The target is the ATP-dependent Clp protease adapter protein ClpS from Planctomycetota.

Target sequence: MPGSTTIDETPVEEPIVRPKDSRPETREKADKRPQKKKAPRYAVIVQNDDHHTFPYVTAVLRKICGHPLPKAEELTMQIHVKGQALVWSGSLEVAELKRDQIRGFGPDVFASKTVTFPLGVRIEKLP

Starting minibinder sequence: QNYIKDFIEYAKENGKYDKFKKIVMRFFGLKNYKELEEVMEEFITFSPEMQKFMIRIIRRLMKQ

All structures and binding changes described here come from a computational assessment of predicted interfaces, and none has been measured.

After F28M+F46L, the predicted affinity for the target is lower. In the starting binder, Phe28 on helix 2 lies against the target's Met77, Val81 and Lys82, while the loop residue Phe46 meets His80 and Val81. Both replacements remain hydrophobic but give up a flat ring, and no reliable complex is predicted. Hydrophobicity alone may therefore be insufficient around Val81, although the two effects cannot be separated. The starting design remains the incumbent.

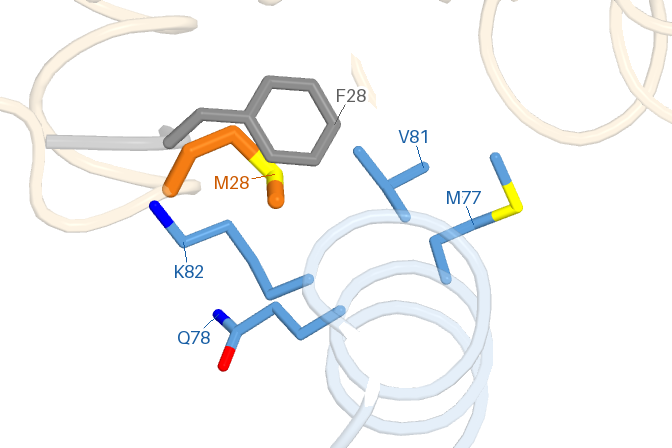
F28M is shown with the old side chain in gray, the new in orange, and target Met77, Gln78, Val81 and Lys82 in blue. These views use one predicted model apiece and draw its polar contacts as dashes; the text counts only contacts that most of the models share.

The design F27N+F46I+L61F is predicted to be affinity-reducing. Binder Phe27, on helix 2, rests on target Glu74, Met77 and Gln78 and hydrogen-bonds to Gln78 through its backbone, whereas Leu61 on helix 4 only grazes Glu74. A small, polar asparagine probably cannot reproduce the packing of Phe27, and the ring at 46 is removed at the same time. The binding mode becomes uncertain, so the new contacts are unknown.

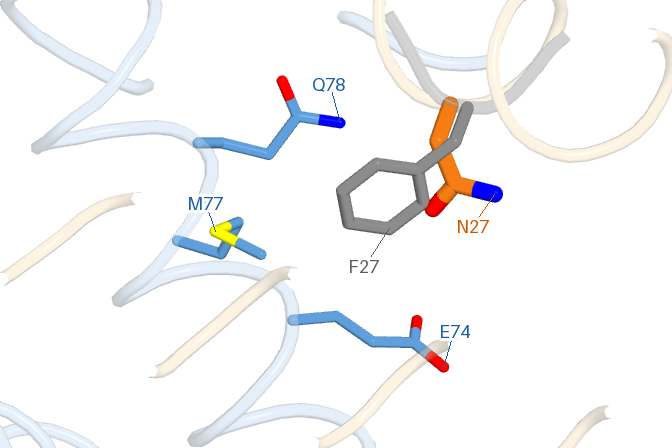
F27N is overlaid on the incumbent's pose beside target Glu74, Met77 and Gln78.

The binder with M54Y should, by the model's estimate, bind less avidly than the incumbent. Its Met54, on helix 4, contacts target Met77, pairing two flexible, nonpolar side chains. With tyrosine there, the binder cannot be placed with confidence. This single replacement suggests that the site accommodates a rigid ring with a polar hydroxyl poorly.

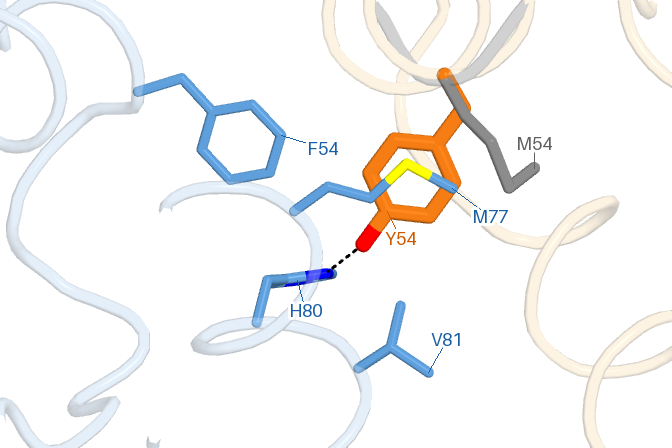
M54Y is shown with target Phe54, Met77, His80 and Val81.

Grafting F27I+F43L+L61Y onto the incumbent loosens its modelled grip on the target. Binder Phe43, on helix 3, only brushes target Val81, and Leu61 is similarly marginal, so the main contact at stake is that of Phe27. Branched isoleucine may cover the target's Glu74, Met77 and Gln78 less well than a ring does, but there is no dependable structure to confirm this.

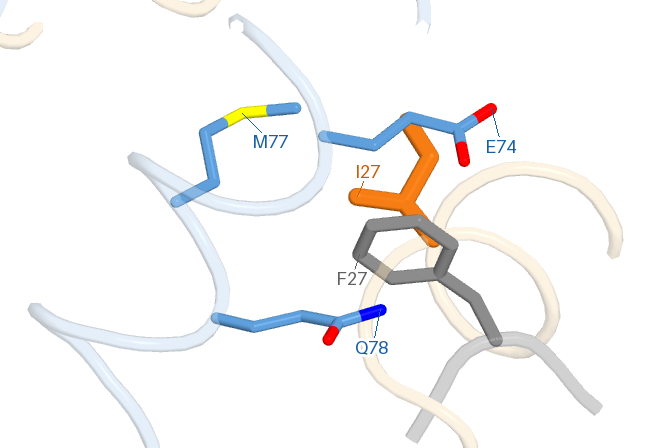
F27I is shown with target Glu74, Met77 and Gln78.

Carrying I57Q+R60Y+L61K, the binder is expected to engage the target less readily. All three positions lie on helix 4. Ile57 sits against target Glu73, Glu74 and Met77, while Arg60 forms salt bridges with both glutamates, leans on Pro70 and hydrogen-bonds to its backbone. Glutamine makes a packing position polar, and tyrosine removes the charge that complements the glutamates. The lysine added at 61 apparently does not compensate, and no clear binding mode emerges.

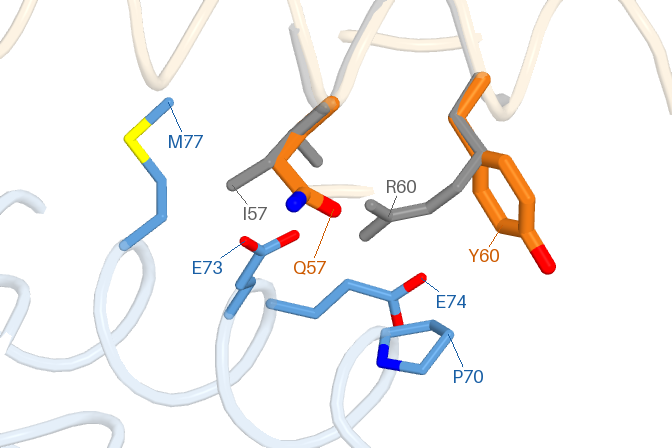
I57Q+R60Y is overlaid on the incumbent's pose beside target Pro70, Glu73, Glu74 and Met77.

Predicted binding after F27T+F28W+F43W is weaker. Threonine shortens the binder side chain facing target Glu74, Met77 and Gln78, while the tryptophans add bulk near Val81. The resulting complex is too uncertain to show whether lost packing or crowding matters more. The starting design is still the incumbent.

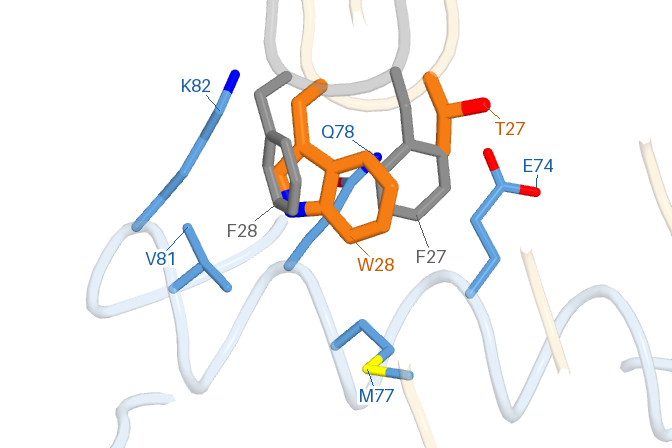
F27T+F28W is shown with target Glu74, Met77, Gln78, Val81 and Lys82.

After F53L, the computed affinity is much higher. Binder Phe53, on helix 4, contacts target Phe54, Glu73 and Thr76; leucine keeps the first two and exchanges Thr76 for Met77. Elsewhere, binder Leu30, Val39 and Phe46 gain contacts with target Lys82, Val81 and Met77, respectively, while Ile57 loses Glu73. The smaller side chain plausibly lets the whole binder settle more favorably against the target's nonpolar surface. This design becomes the incumbent.

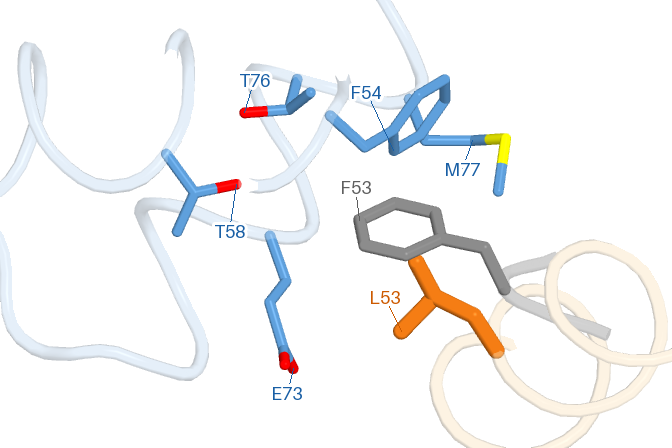
F53L is shown with target Phe54, Thr58, Glu73, Thr76 and Met77.

The combination L53R+I57M is predicted to be strongly affinity-reducing. Binder Arg53 retains target Phe54 but loses Glu73 and Met77, forming no salt bridge despite the nearby glutamate. Met57 touches Glu74 and Met77, as isoleucine does. The contacts just gained by binder Leu30, Val39 and Phe46 disappear, although Phe43 now reaches target Val81 and Met50 reaches Met77. The longer side chains may together undo the seating that leucine allows, and neither is kept.

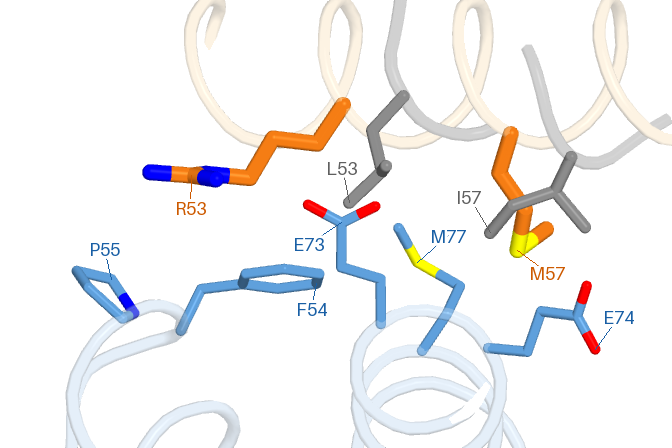
L53R+I57M is shown with target Phe54, Pro55, Glu73, Glu74 and Met77.

The binder with F27N is expected to bind far less avidly than the incumbent. Here Phe27 lies along target Glu74 and Gln78, with its backbone hydrogen bond to the latter, and asparagine leaves the binder without a credible placement. The replacement is now isolated from its earlier companions. Since asparagine could offer the same backbone bond, the loss points to the large nonpolar side chain as the important feature.

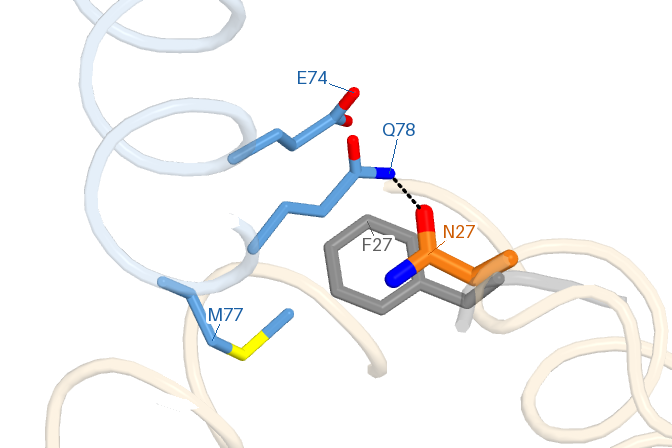
F27N is shown with target Glu74, Met77 and Gln78.

Introducing F28A+R56K into the incumbent greatly loosens its predicted grip. Binder Phe28 spans target Met77, Gln78, Val81 and Lys82, and Arg56 on helix 4 forms a salt bridge with Glu73. Alanine removes the entire ring, whereas lysine preserves the charge, which makes F28A the likelier cause. Neither is tested alone, however, and the new interface cannot be modelled reliably.

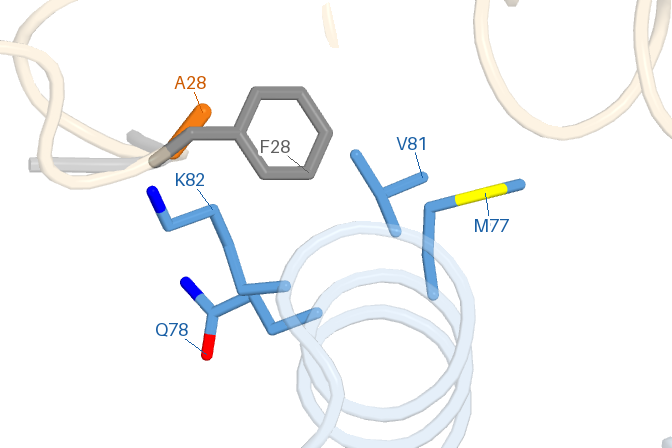
F28A is overlaid on the incumbent's pose beside target Met77, Gln78, Val81 and Lys82.

With F28W+L30R, the binder is predicted to engage the target much less readily. Tryptophan enlarges the ring that lies against target Val81 and its neighbors. Arginine replaces Leu30, a binder loop residue resting on target Lys82, and so could bring like charges together. Crowding and repulsion are both plausible, but the binder's position is too poorly defined to distinguish them.

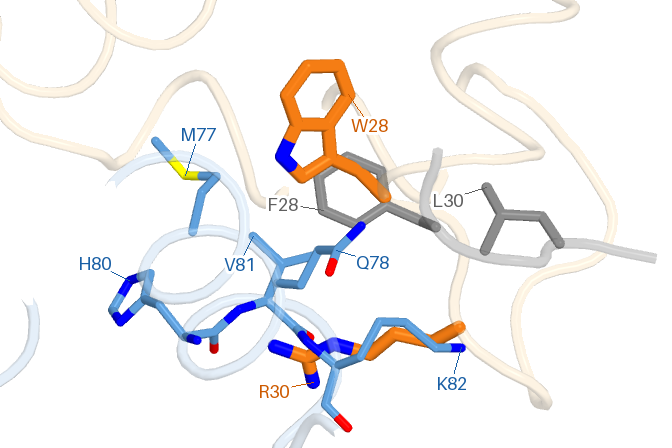
F28W+L30R is overlaid on the incumbent's pose beside target Met77, Gln78, His80, Val81 and Lys82.

Modelled binding after F27L+E42K+F43M is weaker. Binder Leu27 keeps target Glu74 and the backbone bond to Gln78, but its packing shifts from Gln78 to Met77. On helix 3, Glu42 only skims target His80 and Val81, whereas Lys42 rests against Val81; Met43 lightly touches Met77 and Val81, where the incumbent's Phe43 has no stable contact.

Binder Ile57 and Ile58 also gain target Glu73 and Met77, respectively, and Arg60 gains a hydrogen bond to the Pro70 backbone. Against this, Leu30 loses Lys82, Val39 loses Val81 and Phe46 loses Met77. Leucine at 27 is thus compatible with a defined interface, but the new contacts bring no net benefit.

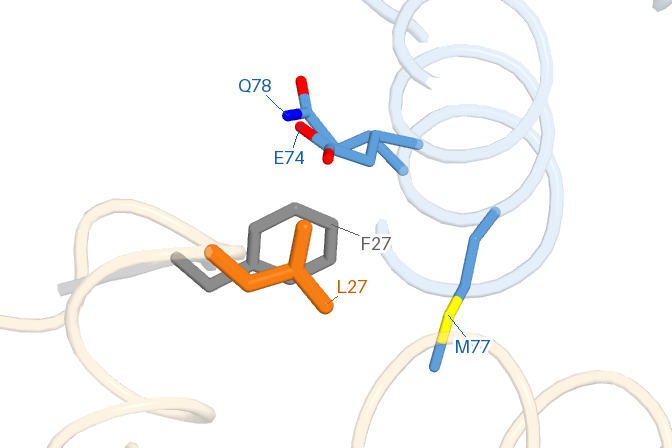
F27L is shown with target Glu74, Met77 and Gln78.

After F27L+R60V, the predicted affinity is much lower. The incumbent's Arg60 lies against target Pro70 and pairs with Glu74, and valine has neither its reach nor its charge. No convincing complex forms in the model. Because the previous design retains one with Leu27, losing the arginine probably adds to the damage, although the accompanying replacements differ. The F53L design remains the incumbent.

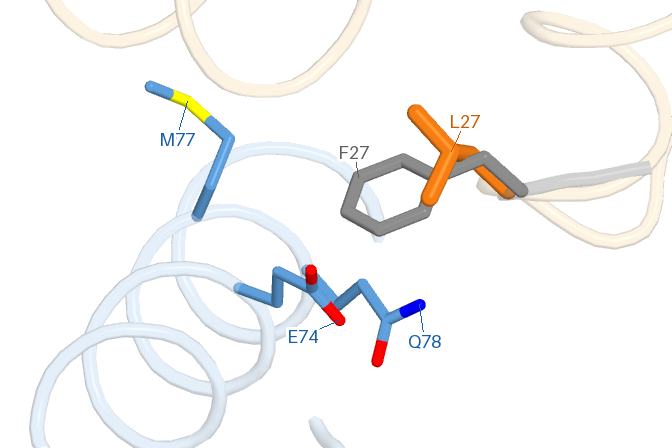
F27L is overlaid on the incumbent's pose beside target Glu74, Met77 and Gln78.

The pair E38K+I58L is computed to be affinity-enhancing. Neither binder position, 38 on helix 3 or 58 on helix 4, touches the target consistently before or after replacement, and the only contact change is that Leu30 leaves target Lys82. The contacts therefore do not explain the gain. A charge reversal and a change in branching might act through overall electrostatics or the binder's internal packing, but this is conjecture. Both replacements join F53L in the new incumbent.

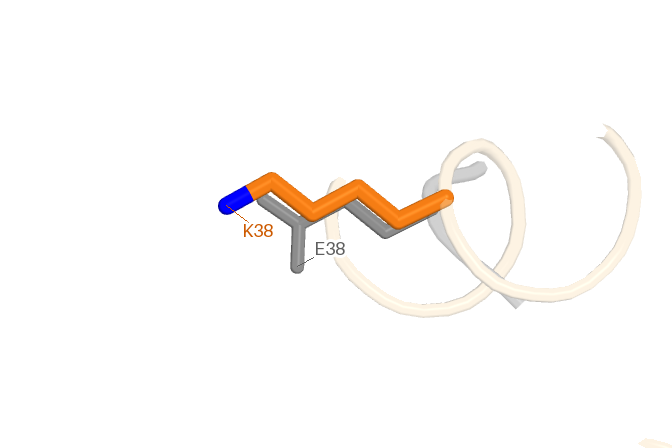
E38K is shown with no target residue close enough to be drawn.

The binder with E42K is predicted to bind less avidly than this incumbent. Lysine again turns a glancing approach to target His80 and Val81 into packing against Val81. Binder Phe43 gains Met77 and Val81, and Ile57 gains Glu73, but Phe46 loses Met77 and Leu53 loses both Glu73 and Met77. Closer contact along helix 3 may come at the expense of more useful packing elsewhere. Added positive charge is evidently not favored everywhere, and Glu42 is retained.

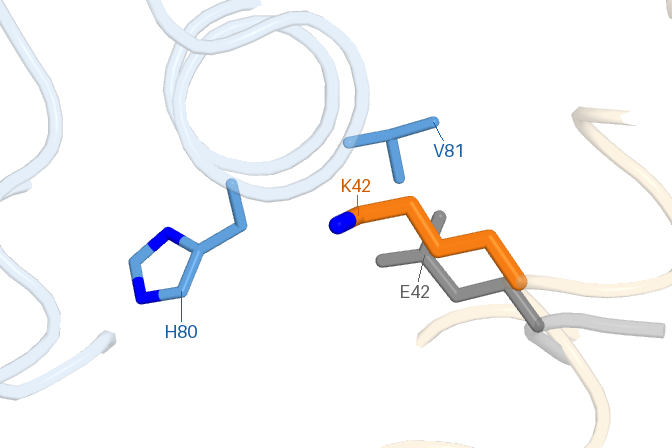
E42K is shown with target His80 and Val81.

Grafting F43M+L53H+I57V onto the incumbent improves its modelled grip on the target. Binder His53 keeps target Phe54 and reaches Pro55, giving up leucine's contacts with Glu73 and Met77. The shorter Val57 holds Glu74 and Met77 and adds Glu73, while Met43 brushes Met77 and Val81 where phenylalanine makes no lasting contact.

Binder Met54 also gains Val81 and Leu58 gains Met77, whereas Val39 leaves Val81, Phe46 leaves Met77 and Arg60 loses its salt bridge to Glu74. Compact side chains at 53 and 57 may let helix 4 lie closer to the target, though no single replacement can be credited. All three are kept.

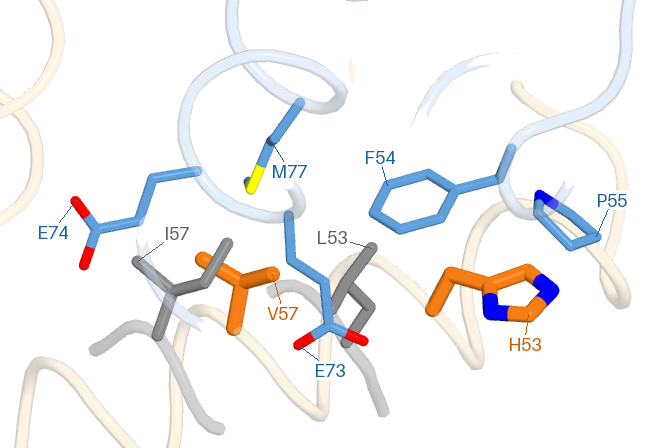
L53H+I57V is shown with target Phe54, Pro55, Glu73, Glu74 and Met77.

This last design is the best overall. It differs from the start by E38K+F43M+F53H+I57V+I58L, has a confidently modelled interface and is predicted to bind far more strongly.

Final sequence: QNYIKDFIEYAKENGKYDKFKKIVMRFFGLKNYKELEKVMEEMITFSPEMQKHMIRVLRRLMKQ

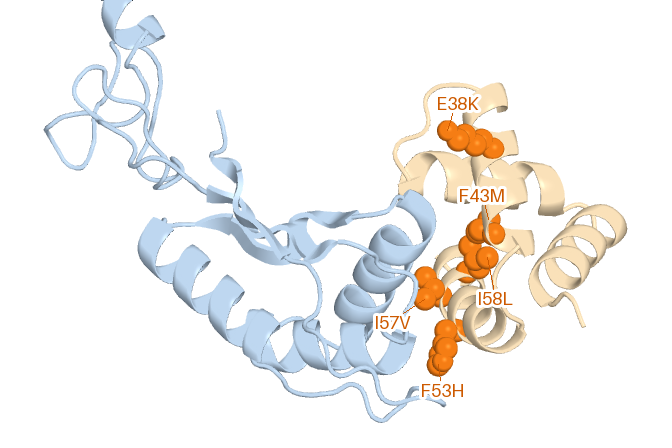
The final complex is shown with the target in pale blue, the binder in pale orange and the side chains that differ from the start as orange spheres.

Taken together, the predictions favor a binder that covers the target's Met77 and Val81 with nonpolar side chains and meets the adjacent glutamates with positive charge. Phenylalanine is preferred at binder positions 27 and 28, which together span the target helix from Glu74 to Lys82, with the most direct evidence at 27. Binder Phe46 covers His80 and Val81, Met50 lies against Phe54 and His80, and Met54 and Leu58 converge on Met77. Arginines suit positions 56 and 60, both pairing with target Glu73 in the final complex.

On helix 4, the predictions favor moderate size: leucine at 53, or histidine when accompanied by Val57 and Met43. They disfavor asparagine at 27, tyrosine at 54 and lysine at 42, each tested alone. Less directly, the combined replacements argue against shrinking or enlarging Phe28, removing the ring at 46, placing long side chains at 53 and 57, or giving up the charge at 60.